Designing a minibinder against a GspG C-terminal domain-containing protein

The target is a type II secretion system protein GspG C-terminal domain-containing protein from an unclassified Hymenobacter, possibly just one domain of it.

Target sequence: MIPVWQWQDTTTKRRADTIIQQLTIYQKQHGHYPDSLEQLVPQQLTKVPSTAKGLLHGRPFIYKIHFHQPDSANALANQNYSIQYYSGTMVEASYDSRSRKWHYDD

Our starting minibinder has 94 residues: SHYYYYNYYYYHYYLRKLLKRLIKKIIRRIINMVKGKDKKTVKALKRALKIIEHKENISVELLDMFLEDLIYFYKNPGFSEIKLAKIIYRILAQ

A model of the two together, with the target as the first chain:
């Protein structure tokens, strides 16, 4: 394992943890998750952090929002989200708000 | 504004050109490293080279990921042949 790759993954996870923490605060304040990470700016974050993956610029995190029972009156309260990034060499990393765990798809 | 759109467009245009130039350089190095040893990989890389040269709208993200993965393969001689084939195929699917 090359040390720079370890640093990139560790740093990416740390930046994702910052986003995850702010998503929790936003949900507590509004009763639902935001539609995009940019809604955390400027009140909760100065800017949306990028991953530490990429040769020239950090590639962005992929944020997806999912609704359980989208036609119900409680659709917004029953949301979950995922945060994803390409880790490299055909490996995708994904954090799921329900399980609160990272999963790696190779 | 016209100035903002102009700078955004040319930034991505030149960034794609830079990434393509670097990808072509490392593809040629990988071909030299494996020629005579892995004819299928050489053939796939030559096909990828044609796509890189002729297709204008490959996303900056895909080019960045491809270059990153090719550099990893070049520096790690035990790297999985199955993963390398998948990496190349992603470009061939463009």
């Amino acid at each position: 394992m090359i040390p720079v790759w370890q640093w990139q993954d560790t740093t990416t996870k740390r930046r994702a943890d910052t986003i995850i923490q702010q998503l929790t605060i936003y949900q507590k304040q509004h009763g639902h998750y935001p539609d995009s990470l940019e809604q955390l700016v400027p009140q909760q974050l100065t800017k949306v952090p990028s991953t530490a993956k990429g040769l020239l610029h950090g590639r962005p995190f992929i944020y997806k929002i999912h609704f359980h029972q989208p036609d119900s009156a409680n659709a917004l309260a029953n949301q979950n989200y995922s945060i994803q990034y390409y880790s490299g060499t055909m490996v995708e990393a994904s954090y799921d708000s329900r399980s609160r765990k990272w999963h790696y798809d190779d | 504004s016209h100035y903002y759109y102009y700078n955004y467009y040319y930034y991505h245009y030149y960034l794609r050109k830079l990434l393509k130039r670097l990808i072509k350089k490392i593809i040629r190095r990988i071909i030299n490293m494996v020629k005579g040893k892995d004819k299928k990989t050489v053939k796939a890389l030559k096909r990828a080279l044609k796509i890189i040269e002729h297709k204008e709208n490959i996303s900056v993200e895909l080019l960045d990921m491809f270059l990153e993965d090719l550099i990893y393969f070049y520096k790690n001689p035990g790297f999985s042949e199955i993963k390398l084939a998948k990496i190349i195929y992603r470009i061939l699917a463009q």

The site on the target takes in helical W5 and Q8, a loop from K53 to R59, a stretch from Y86 to V91, and D106. The binder meets it mainly with its third and fourth helices. All structures and outcomes here are computed, and none is measured in an assay. Each round alters the parent sequence, meaning the best design so far.

Round 1. K75F, K83R and I87V together are favored by the calculation. On the binder's third helix, F75 rests against target W5, where lysine had no lasting contact. On the fourth, R83 preserves the salt bridge to target D106, and V87 touches T89 as well as M90. Added nonpolar contact plausibly helps, though no substitution can take sole credit. All three enter the parent sequence.

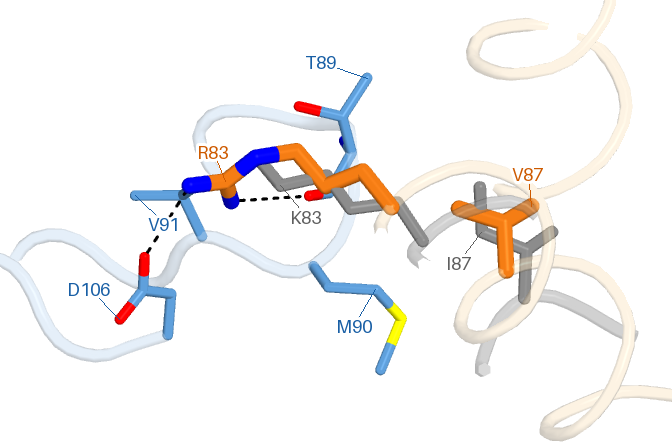
K83R and I87V near target T89, M90 and D106, with old side chains gray, new ones orange and target residues blue. Dashes in these pictures mark polar contacts in a single prediction; the text goes by what most predictions agree on, which may be fewer bonds.

Round 2. With E61R, Y72N and K86F, the design scores far below the parent and has no reliable placement on the target. Binder Y72 had lain against target W5 and T89, a surface asparagine is probably too small to cover. Arginine at 61 may also repel target R59.

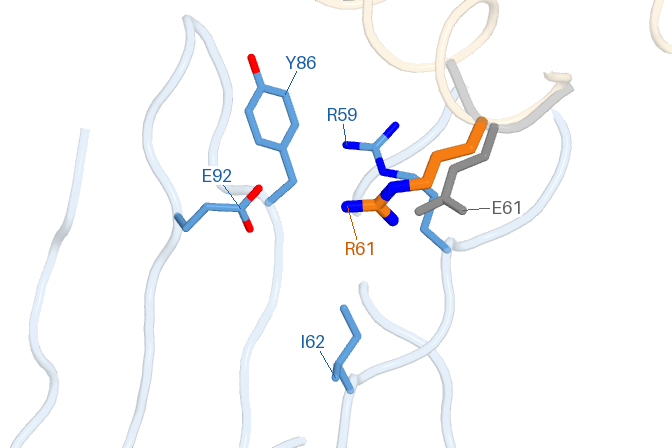
E61R with target R59, Y86 and E92.

Round 3. E61D, R83A and R90N are strongly disfavored, leaving the binding mode uncertain. Alanine cannot reproduce binder R83's salt bridge to target D106, and asparagine offers target M90 less surface than R90 did. Either could matter.

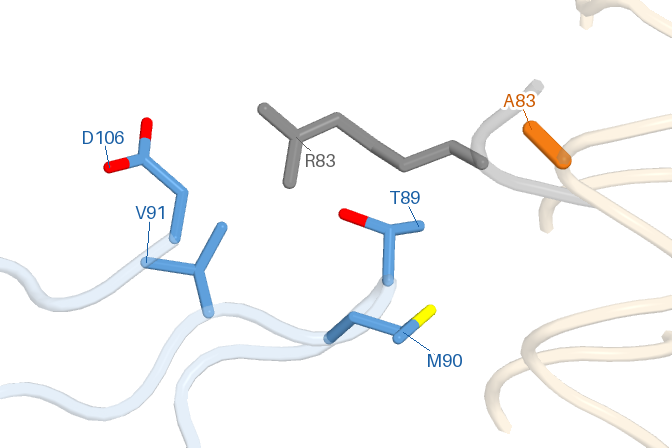
R83A with target T89, M90 and D106.

Round 4. L15V, F73L and F79K score about level with the parent, which stays. The smaller residues at binder 15 and 73 still reach target L56 and T89 respectively, and 79 has no persistent contact either way. Elsewhere, new hydrogen bonds may offset the loss of R83's salt bridge.

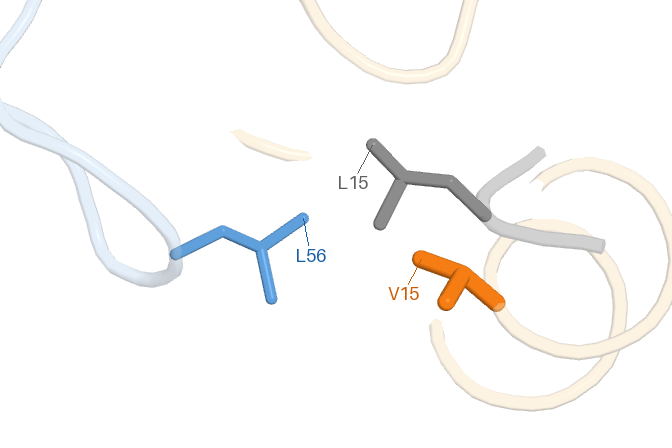
L15V beside target L56.

Round 5. E61D, I71L and R90F score above the parent. Binder L71 keeps target L55 but gives up W5. F90 drops arginine's hydrogen bond to target Y86 while staying on M90, a natural partner for an aromatic ring. D61 only grazes the target, but binder D64 gains a hydrogen bond to the L56 backbone, and E68 one to Q8. The benefit belongs to the set, and all three are carried forward.

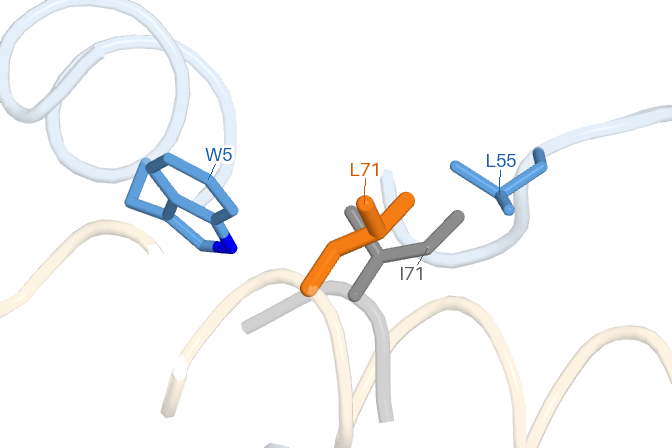
I71L with target W5 and L55.

Round 6. A44L, Y74E and I82K are heavily disfavored. None of these binder positions holds a contact with the target before or after, so the interface does not explain the result. Replacing two largely nonpolar residues with charges might disturb the binder's own fold.

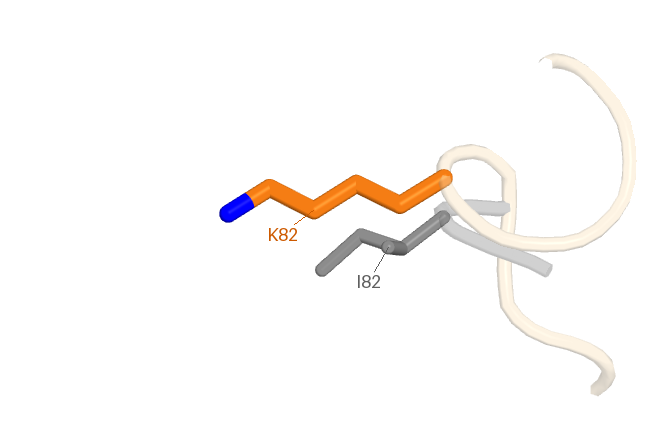
I82K, with no target residue close enough to draw.

Round 7. The combination of D69F, L71Y and R83E falls far below the parent, with no dependable model of the complex. Phenylalanine cannot make binder D69's hydrogen bonds to target Y86 and the T89 backbone. Glutamate at 83 would face D106 with like charge.

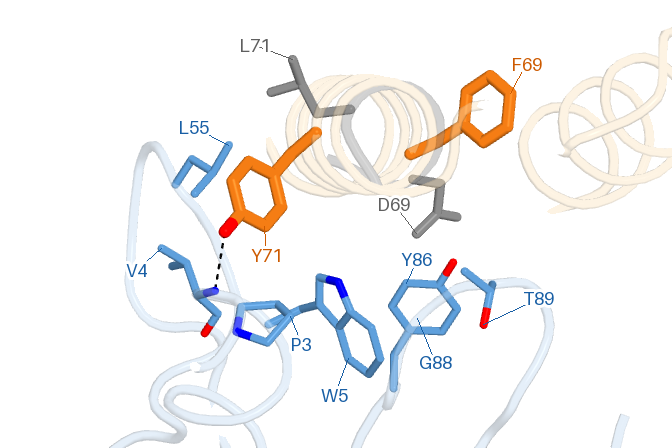
D69F and L71Y with target W5, L55, Y86 and T89.

Round 8. L71I, E81K and R83K score below the parent. Binder I71 regains target W5, and K83 still pairs with D106, while 81 stays off the interface. However, binder F75 loses W5 and K86 loses M90, which may outweigh the gains.

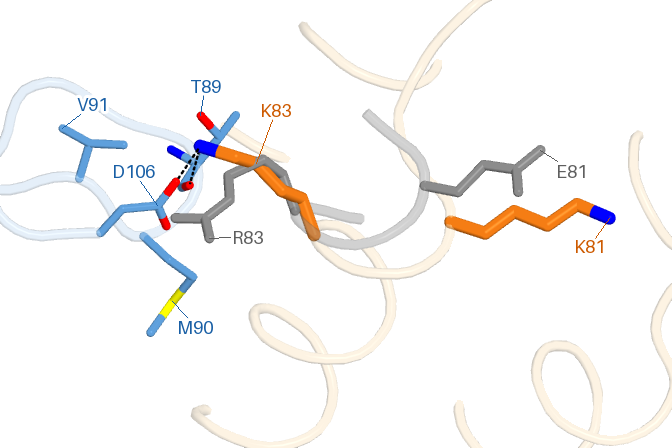
R83K and E81K with target T89, M90 and D106.

Round 9. The calculation strongly disfavors L19Y, D64M and R83T, and finds no convincing pose. Binder D64 had accepted hydrogen bonds from the backbone of target L55 and L56 while pairing with R59. Methionine is unsuited to both jobs, and threonine at 83 lacks the charge to pair with D106.

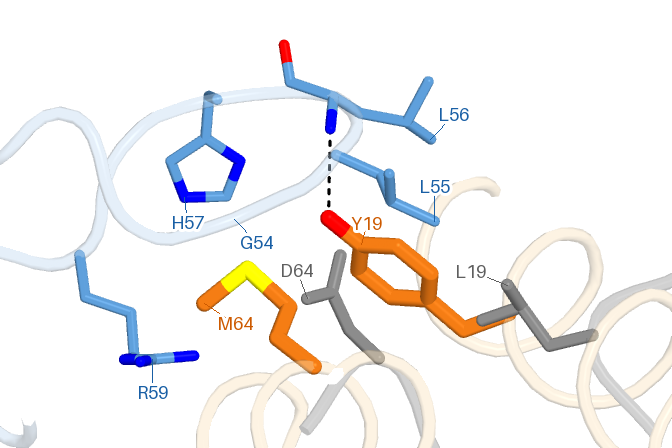
D64M and L19Y with target L55, L56 and R59.

Round 10. D64F, Y72A and R83K also score far lower, without a trustworthy docked arrangement. Phenylalanine removes the binder's carboxylate from the target's L55 loop, while alanine removes the ring that covered W5 and T89. The two losses cannot be separated here.

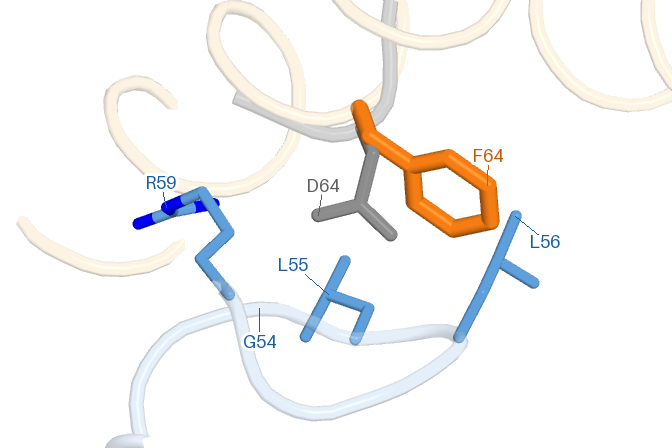
D64F laid onto the parent's pose, with target L55, L56 and R59.

Round 11. L15Y, E68R and F75I are disfavored by a wide margin, and the binder's position becomes uncertain. Its E68 had hydrogen-bonded to target Q8 and the G54 backbone and formed a salt bridge with R59. Reversing that charge is a likely cause, though the F75 ring on target M1 and W5 goes too.

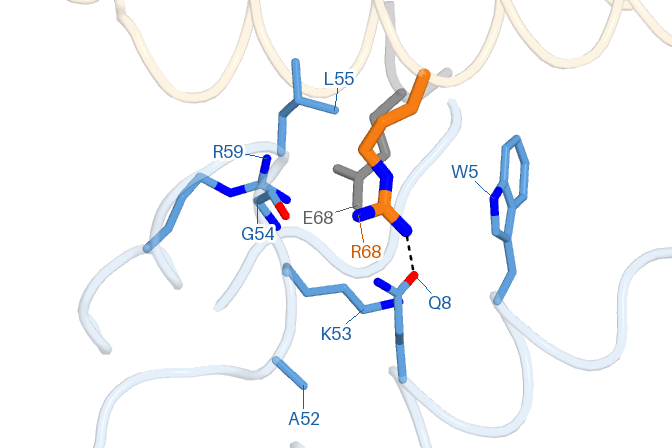
E68R with target Q8, G54 and R59.

Round 12. D69N, R83Y and F90A score far beneath the parent, again with no credible pose. Asparagine keeps the shape of binder D69 but may be a poorer acceptor for target Y86 and T89. The other substitutions remove the charge facing D106 and the ring on M90.

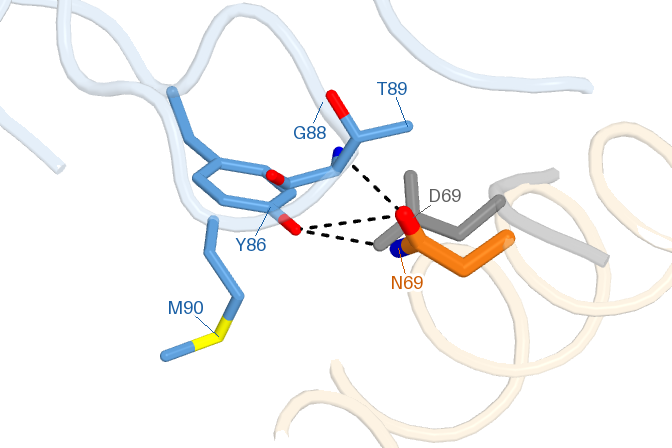
D69N with target Y86, G88 and T89.

Round 13. D64A, Y72W and F90Y are strongly disfavored. Binder W72 still covers target W5 and T89, and Y90 still meets M90. A64, though, merely touches L56, without the backbone hydrogen bonds or the R59 salt bridge, and binder E68 loses Q8. That polar network is the leading suspect, although the larger rings may contribute.

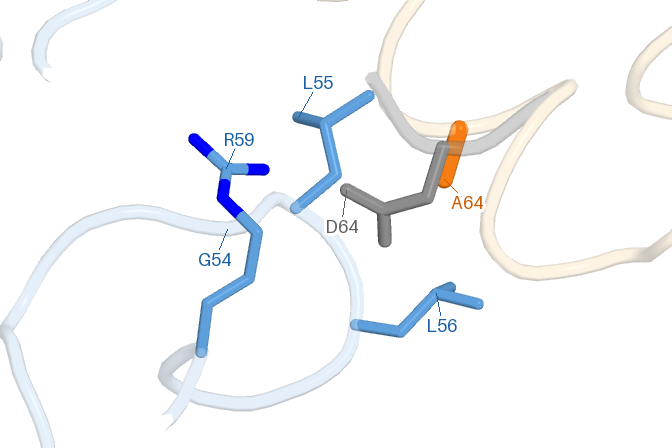
D64A with target L55, L56 and R59.

Round 14. With L15S, L71F and F75Y, the design lands far below the parent. Binder F71 reaches both target W5 and L55, and Y75 trades M1 for I2 while keeping W5. But S15 hardly reaches L56, and binder D64 loses its hydrogen bond to that residue's backbone. Extra aromatic bulk does not appear to compensate.

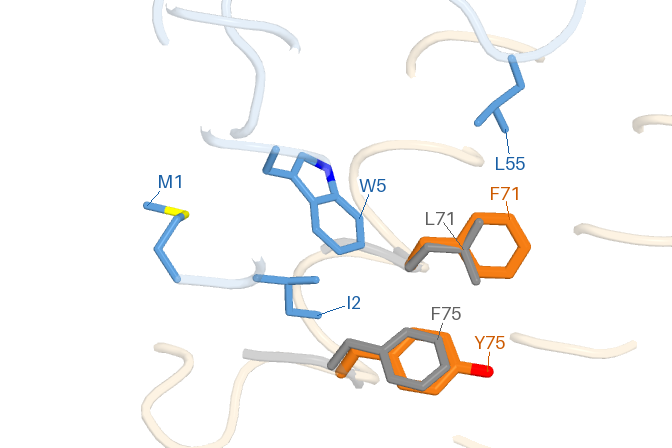
F75Y and L71F with target M1, I2, W5 and L55.

Round 15. E68H, Y72M and R83H are sharply disfavored, and no pose can be trusted. Histidine, mostly neutral, is a poor stand-in for either the acid facing target R59 or the base facing D106. Methionine at binder 72 also lacks the flat ring that lay on W5.

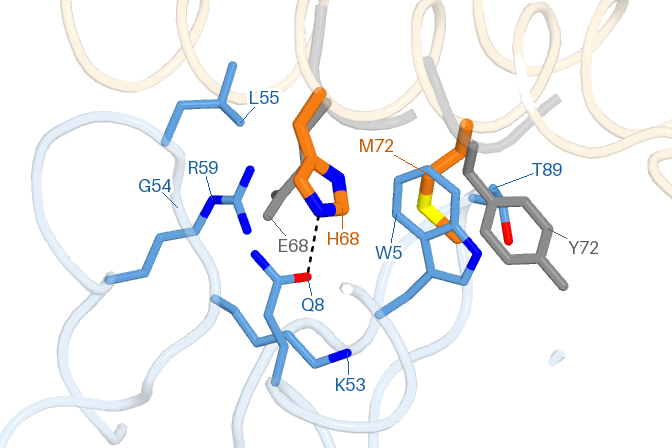
E68H and Y72M with target W5, Q8, R59 and T89.

Round 16. L15V, D69E and F73Q score far under the parent. Binder E69 retains both hydrogen bonds but no longer nestles against target Y86 and T89. Q73 leaves T89, and V15 only brushes L56. Since round 4 tolerated V15 with leucine at 73, the longer acid or the polar glutamine seems the likelier problem.

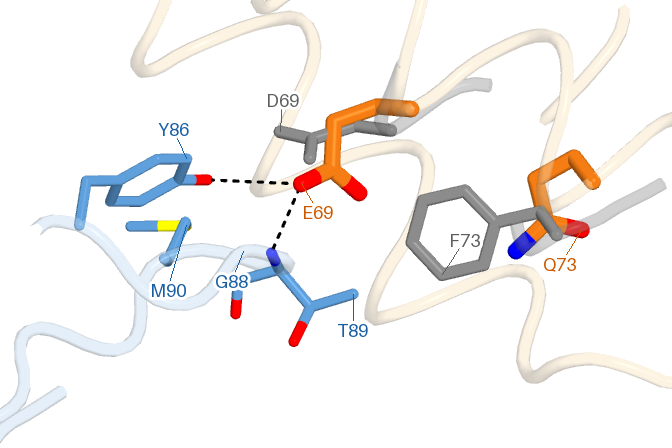
D69E and F73Q with target Y86, G88 and T89.

Round 17. The calculation heavily disfavors L15Y, D61E and L67I. Binder Y15 adds a hydrogen bond to the backbone of target L56, I67 stays on L55, and E61 skims R59. Meanwhile, binder D64 loses its bond to L56, and both D64 and E68 lose their packing against L55. These modest changes may unseat the acids from the loop.

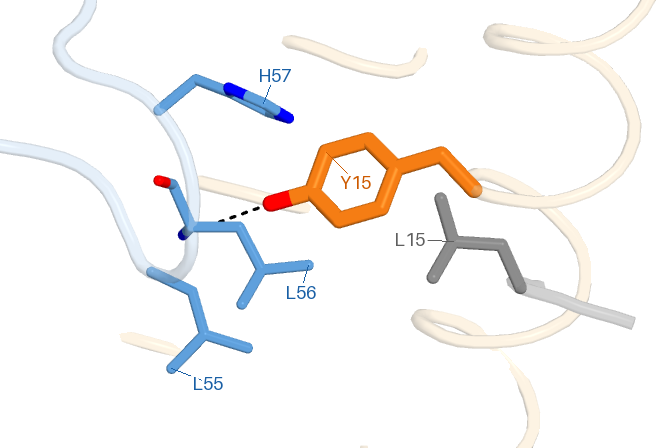
L15Y with target L55, L56 and H57.

Round 18. D64Q, E68L and D69S score far below the parent and yield no well-defined complex. Together they remove three acids from the binder's third helix, including both partners of target R59. Glutamine and serine can hydrogen-bond, but that is apparently not enough here.

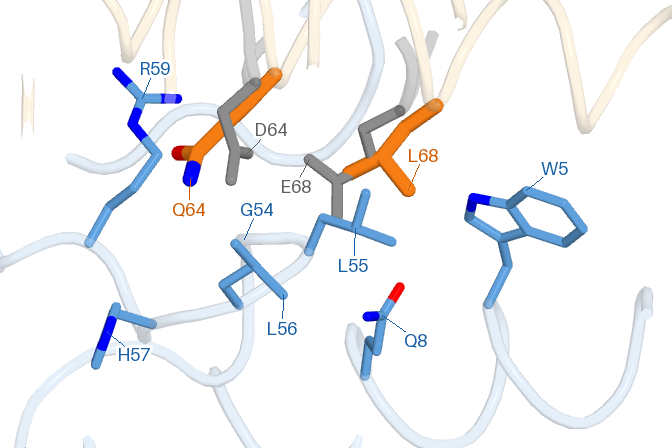
E68L and D64Q with target Q8, G54, L55 and R59.

Round 19. D61Q, L71I and R83K are strongly disfavored. Binder Q61 scarcely meets target R59, and I71 stays on L55. K83 touches T89 but, unlike in round 8, makes no salt bridge to D106, and binder D64 loses its L56 hydrogen bond. Those missing polar links may explain the steeper fall.

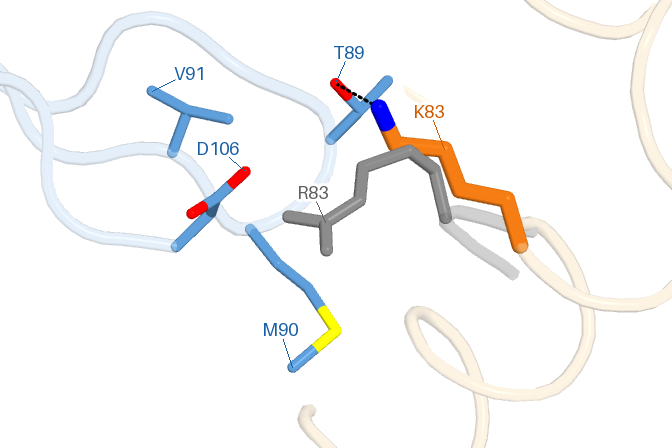
R83K with target T89, V91 and D106.

The best design overall comes from round 5 and carries E61D, I71L, K75F, K83R, I87V and R90F. It scores far above the start, with a confidently predicted interface.

Final sequence: SHYYYYNYYYYHYYLRKLLKRLIKKIIRRIINMVKGKDKKTVKALKRALKIIEHKENISVDLLDMFLEDLLYFYFNPGFSEIRLAKVIYFILAQ

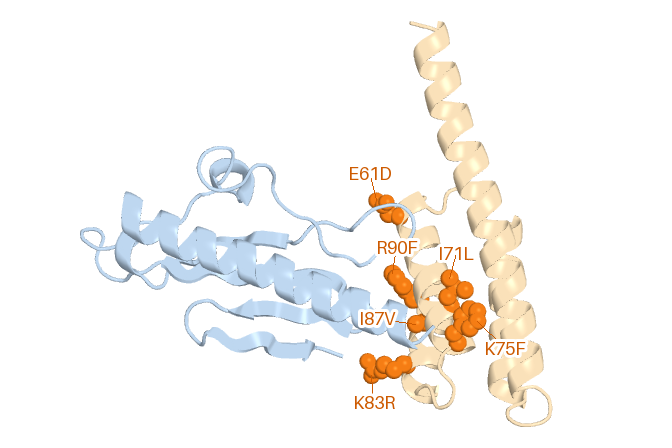
The whole final complex, with the target pale blue, the binder pale orange and side chains that differ from the start as orange spheres.

So what does this target want? Because substitutions always come in threes, preferences at single positions are inferences. The predictions favor three acids on the binder's third helix: D64 for the target's L55 and L56 backbone and R59, E68 for Q8, G54 and R59, and a short D69 for Y86 and T89. On the fourth helix, they favor a positive charge at 83, preferably arginine, facing D106.

Around these polar anchors, they favor nonpolar cover. Binder L67 and L71 lie on target L55, and L15 on L56. Aromatic Y72 and F75 cover W5, while F73 (or leucine), V87 and F90 cover T89 and M90.

The predictions argue against neutralizing or reversing the anchoring charges, shrinking Y72, or adding contacts at the expense of D64's hold on the loop. Even away from the interface, be wary of replacing the binder's nonpolar residues with charges.